The target is a CinA C-terminal domain-containing protein from Alphaproteobacteria, possibly a single domain of it. The site combines a helical surface with an adjoining strand, and the binder is a nanobody.

Target sequence: MRSSSEPYAELAASTIKDRLGADWGLAETGAAGPSGNRYGDAAGHTCIAINGRYNRVFTLETNSDSREENMWQFASETLTLFKKVLSEAN

Starting nanobody: EVQLVESGGGVVQPGGSLRLSCAASGFTVSDYSMYWYRQAAGIERELIAAITDDGETKYVDSVKGRFTISRDNSENTMYLQMNSLRAEDTGLYYCARYDPTQDGNFYTIRLIWGQGTLVTVSS

Backbone model:
């Protein structure tokens, strides 16, 4: 199973949830750039998985090769999605 | 349907100011991170400013201290206040938000854009 994929993100989120004994696991894996990763994904690609009461997996495409822009957007969008999933679970 | 409509662009002299507006429909602006991009002739669109759902902001170095991103939730509108404008700020300005689309068993999130509003800084 390669990183920077939906199945890998799902596994990572599930694994961290179980290891920490938490109610939710969150994982993000991708290529911030400026070059793509060894799997052929272009810069600006990441997969985000949220695992807990239910599971959600997203692929985010920024279409940018700017590492700083991508790292900020990956982080911001991951947290926004997590907050939305937590709100829906309540 | 999610829509974004930019306005407020115009012609201004160096050192001048403009306020751009991004009117949103189909969603609440405070629930999402939102972005301003600009595109000068012959260049790819570039991110210049962002605001998170919690109100955290980020600016690229070339606009820090001159541009301010904000929003008015009662009008469901994001703004970009641009001060101390320079010739290199000339370009087409877009607001954007990431939008999920189901792609098989997963979701793909890509930016959706408005039509853009033109800012021209010239003497």

Nothing here was measured: all structures and effects on binding are computed predictions. Residues are numbered sequentially along each chain, not by an antibody scheme. Every mutation is in the nanobody, and each variant is compared with the parent sequence, meaning the best design so far.

## Variant 1: S33R

S33 in CDR1 hydrogen-bonds to target S76. Is the S33R variant a weaker or stronger partner for the target?

Far weaker, the prediction says. The nanobody can no longer be placed reliably, perhaps because arginine is too long to fit against the helix.

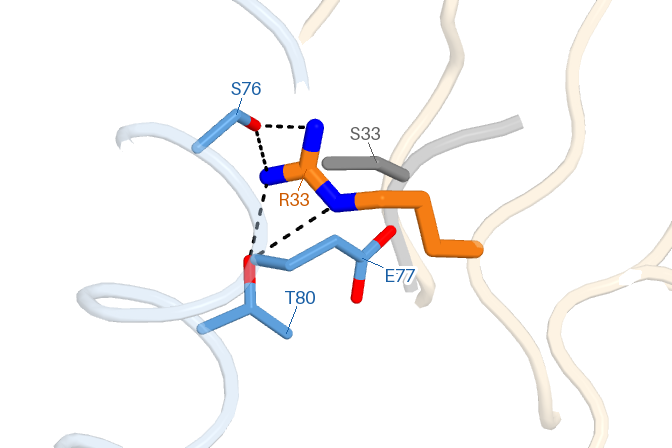
S33R near target S76, E77 and T80, with the old side chain gray, the new one orange and target residues blue. Throughout, dashed lines are the polar contacts of just the one model drawn; the text follows the consensus of the predictions, so the two can differ.

## Variant 2: K58S

K58 in CDR2 lies against target W72 and E68, forming a salt bridge with the latter. Assume K58S were introduced. Is binding predicted to drop?

Yes, it is predicted to drop sharply, and no dependable binding geometry emerges. Serine probably lacks both the charge and the reach that lysine uses here.

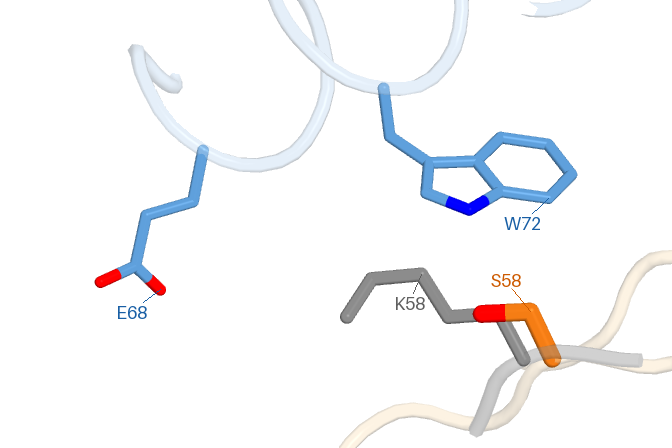
K58S beside target E68 and W72.

## Variant 3: Y107V

Y107 in CDR3 rests on target F58 and pairs, backbone to backbone, with target V57 and T59. What is the predicted binding consequence of Y107V?

None. Valine keeps the F58 contact and the T59 hydrogen bond, although both it and binder F106 lose their contacts with V57. The aromatic ring seems dispensable, but the parent sequence stays.

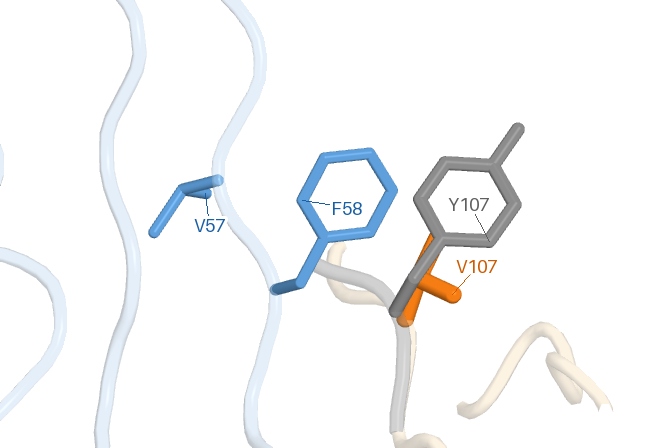
Y107V beside target V57 and F58.

## Variant 4: D54E

D54 in CDR2 forms a salt bridge with target K83. Is the D54E variant a weaker or stronger partner?

Apparently neither, as modelled. Glutamate makes the same bridge, the flexible lysine presumably accommodating its extra length. The mutation is not kept.

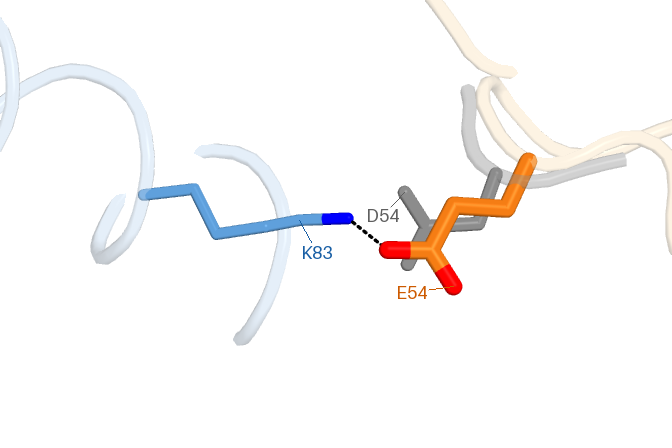
D54E beside target K83.

## Variant 5: I109P

I109 in CDR3 nestles against target F58, L60 and L81, while its backbone hydrogen-bonds to that of target T59 and E61. Assume I109P were introduced. Is binding predicted to drop?

Yes, a steep drop is predicted, with no reliable placement. Proline has no amide hydrogen and constrains the backbone, so it probably disrupts the strand pairing along with the hydrophobic packing.

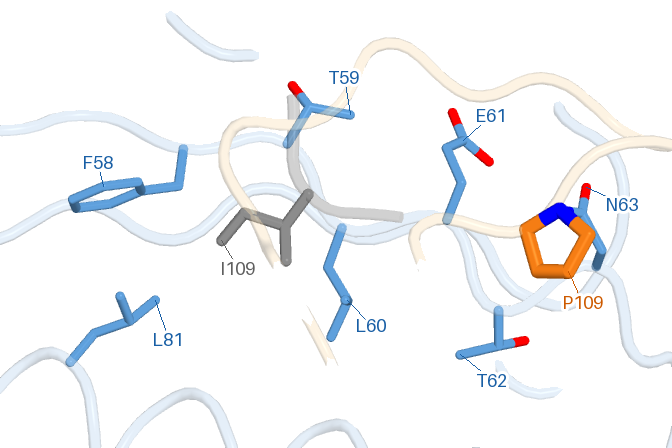
I109P laid onto the parent's pose, near target F58, T59, L60, E61 and L81.

## Variant 6: R110Y

R110 in CDR3 only grazes target E61. What verdict describes the predicted effect of R110Y on binding?

Decline, and a large one. The bound arrangement becomes uncertain. So slight a contact hardly explains this, though positive charge near the glutamate may matter.

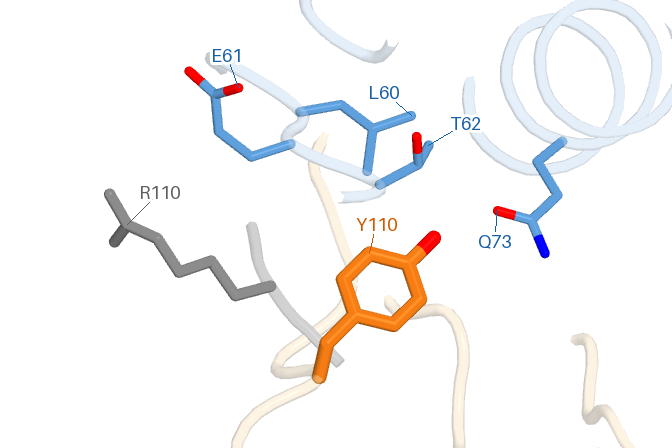
R110Y laid onto the parent's pose, near target L60, E61, T62 and Q73.

## Variant 7: R110H

R110H replaces the same arginine, at the edge of target E61, with histidine. Is this variant a weaker or stronger partner?

Weaker, by prediction, though less drastically than with tyrosine. Again the complex cannot be modelled with confidence. Both rings are largely uncharged, consistent with a lost attraction to E61.

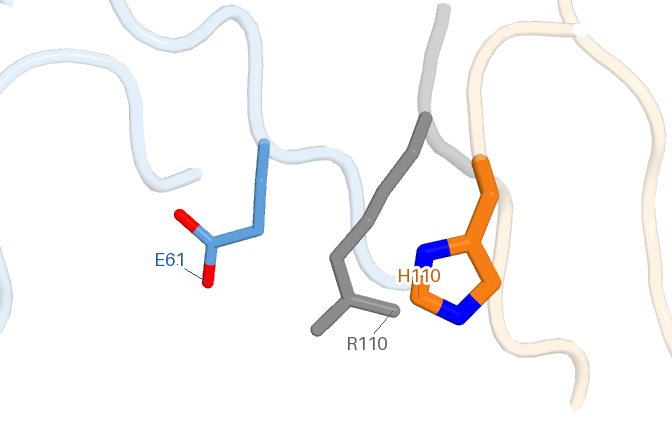
R110H beside target E61.

## Variant 8: Y98G

Y98 in CDR3 contacts target L60, T62, Q73 and E77, and hydrogen-bonds to Q73. Suppose Y98G were introduced. Is binding predicted to drop?

Yes, it is predicted to fall a long way, leaving no trustworthy model of the complex. Removing the ring likely opens a cavity where the target's strand and helix meet.

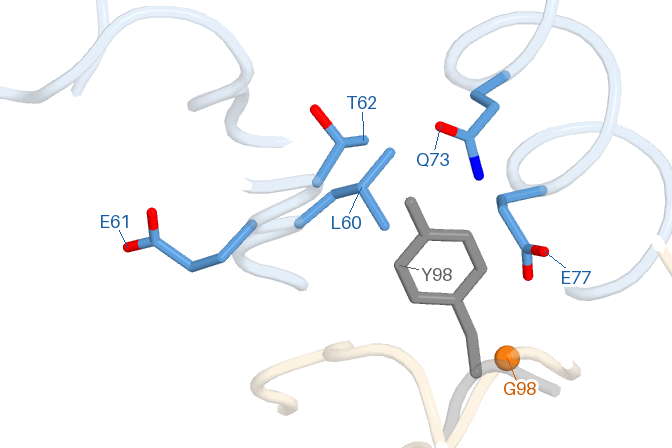
Y98G among target L60, E61, T62, Q73 and E77.

## Variant 9: D31S

D31 in CDR1 makes a backbone hydrogen bond to target K84. What is the predicted binding consequence of D31S?

None. Serine lacks that bond and merely brushes target T80, suggesting that the bond contributes little. The starting nanobody remains the parent sequence.

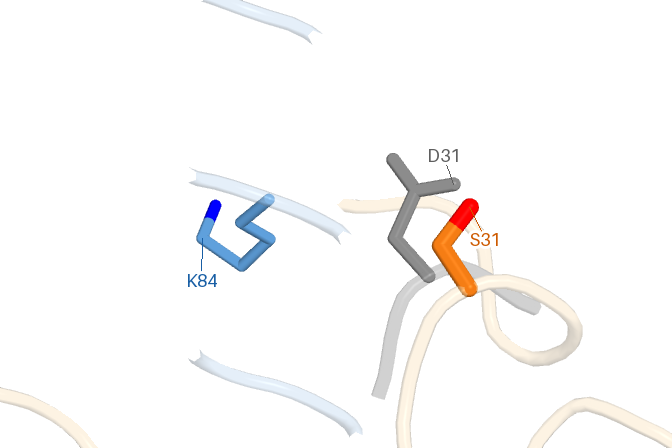
D31S beside target K84.

## Variant 10: F106S

F106 in CDR3 leans on target E6 and V57. Is the F106S variant a weaker or stronger partner?

Stronger, it appears from the prediction. Serine makes no persistent target contact in this variant, so new contacts do not explain the gain. A bulky hydrophobic ring may simply be a poor neighbour for charged E6. F106S joins the parent sequence.

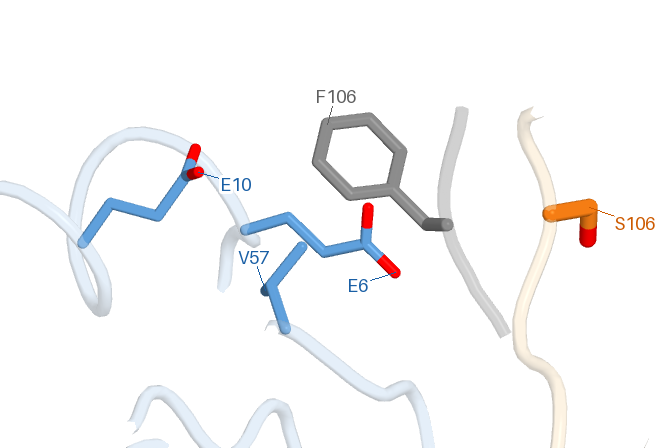
F106S near target E6, E10 and V57.

## Variant 11: S33N

Binder position 33 still holds the serine that hydrogen-bonds to target S76. Assume S33N were introduced. Is binding predicted to drop?

No, it is predicted to rise. Asparagine hydrogen-bonds to the backbone of target S76 and to E77 and T80, and also lies against E77. The bond from binder D31 to target K84, seen at the start, reappears. The amide seems long enough to link these polar groups without the crowding suspected for arginine. S33N is carried forward.

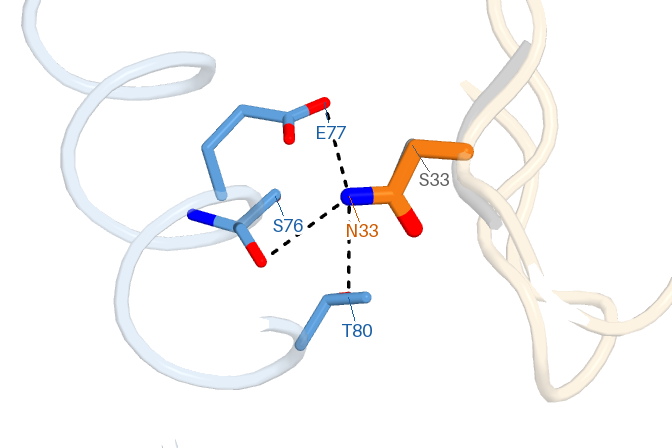
S33N beside target S76, E77 and T80.

## Variant 12: E56Y

E56 in CDR2 has no lasting contact with the target. What verdict sums up the predicted effect of E56Y on binding?

None. Tyrosine does not engage the target either, which probably explains the tolerance, although binder D53 gains a hydrogen bond to target T80. The parent sequence is unchanged.

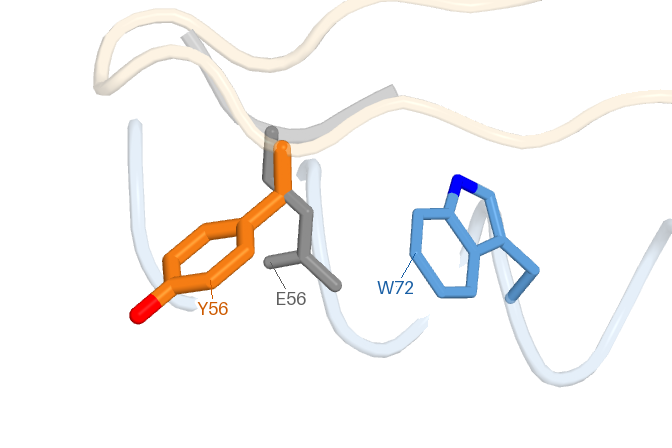
E56Y shown with target W72.

## Variant 13: N33H

N33 now hydrogen-bonds to target S76, E77 and T80. Is the N33H variant a weaker or stronger partner?

Weaker, as computed. Histidine touches all three and keeps the bonds to the S76 backbone and T80, but loses the one to E77. Its rigid, larger ring likely matches this polar patch less well, and asparagine stays.

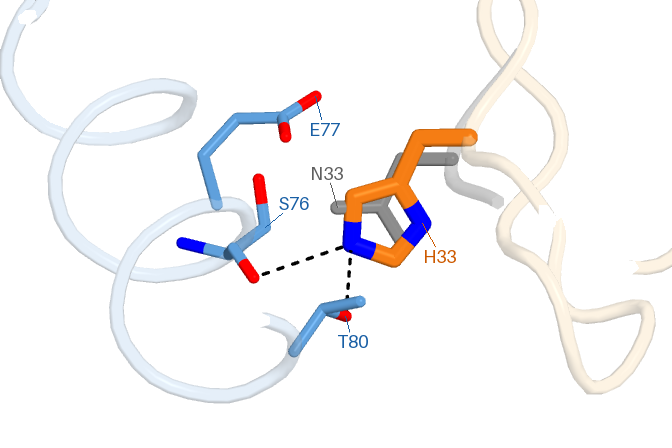
N33H beside target S76, E77 and T80.

## Variant 14: T52L

T52 in CDR2 sits against target W72. If T52L were introduced, would binding be predicted to drop?

Yes, it is predicted to drop. Leucine still meets W72, and binder D53 gains a hydrogen bond to target T80, so the contacts leave the loss unexplained. Leucine may be too bulky here. Threonine stays.

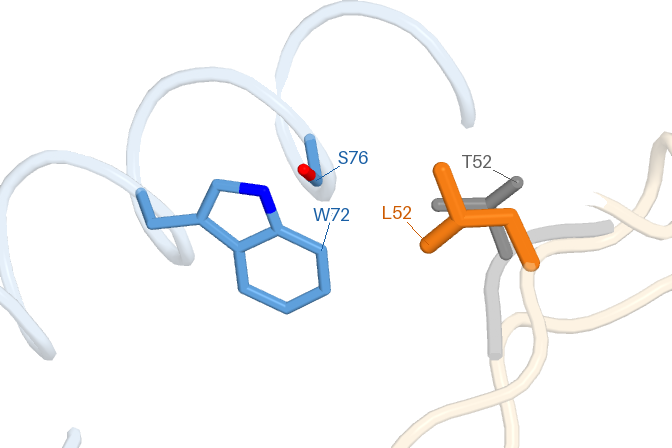
T52L near target W72 and S76.

## Variant 15: D103R

D103 in CDR3 makes no sustained contact with the target. What is the predicted binding consequence of D103R?

Improvement. Arginine forms a salt bridge with target E6, and binder D53 hydrogen-bonds to target T80. That hydrogen bond also appears in variants that bring no gain, so the long, positive side chain is the likelier cause. D103R enters the parent sequence.

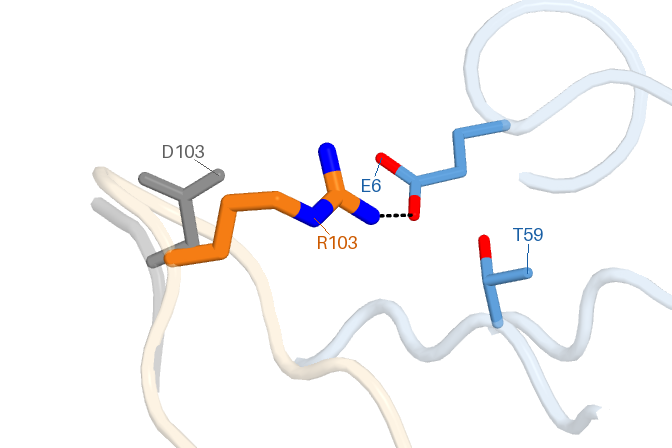
D103R near target E6 and T59.

## Variant 16: Y98F

Y98 spans target L60, T62, Q73 and E77, with a hydrogen bond to Q73. Is the Y98F variant, which lacks the hydroxyl, a weaker or stronger partner?

Apparently neither, by prediction. Phenylalanine keeps the packing without the hydrogen bond. Elsewhere, binder L47 gains contact with target Q73, and binder D53 loses its bond to target T80. Set beside Y98G, this suggests that the ring matters more than the hydroxyl. Tyrosine is retained.

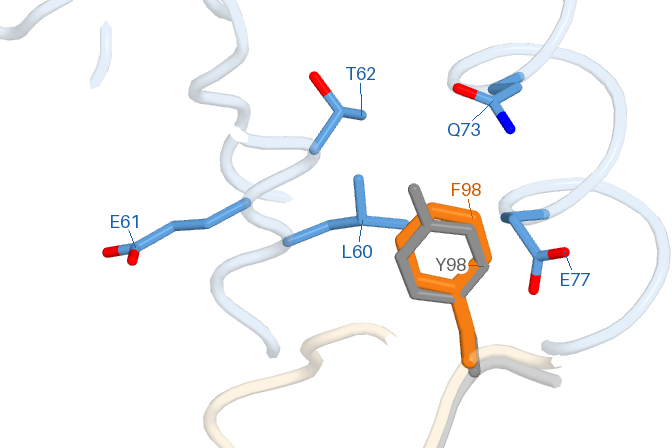
Y98F among target L60, E61, T62, Q73 and E77.

## The resulting design

The best design is S33N/D103R/F106S. It is predicted to bind far better than the start, with moderate confidence in the modelled interface.

Final nanobody: EVQLVESGGGVVQPGGSLRLSCAASGFTVSDYNMYWYRQAAGIERELIAAITDDGETKYVDSVKGRFTISRDNSENTMYLQMNSLRAEDTGLYYCARYDPTQRGNSYTIRLIWGQGTLVTVSS

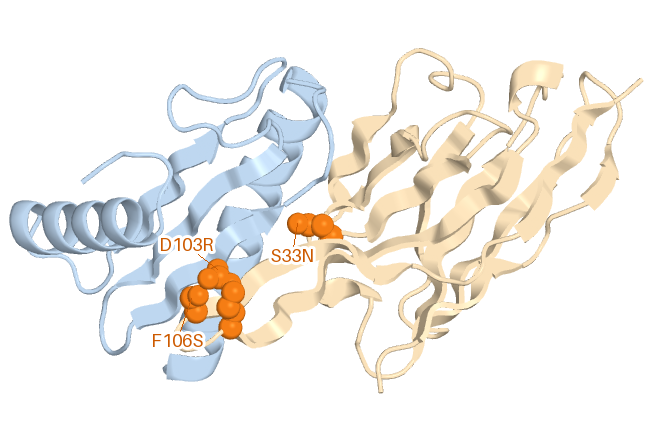
The whole final complex, with the target pale blue, the binder pale orange and the S33N/D103R/F106S side chains as orange spheres.

## What the target wants

Along the target's strand, the predictions favor backbone pairing through binder positions 107 and 109. Position 107 tolerates valine, while 109 supplies a hydrophobic side chain against target F58, L60 and L81. They also favor an aromatic ring at binder position 98, between strand and helix.

On the helical face, they favor asparagine at binder position 33 for target S76, E77 and T80, and compact threonine at 52 beside target W72. Binder Y35, Y37 and D53 add polar contacts, though no variant tests them.

The target's glutamates appear to prefer positive partners: in the final model, binder K58, R103 and R110 form salt bridges with target E68, E6 and E61, respectively. Small, polar serine is favored over phenylalanine at binder position 106, where it ends up hydrogen-bonded to target E6 and touching V57.

In the binder, the predictions argue against arginine or histidine at 33, leucine at 52, glycine at 98, proline at 109, and giving up the positive side chain at 58 or 110.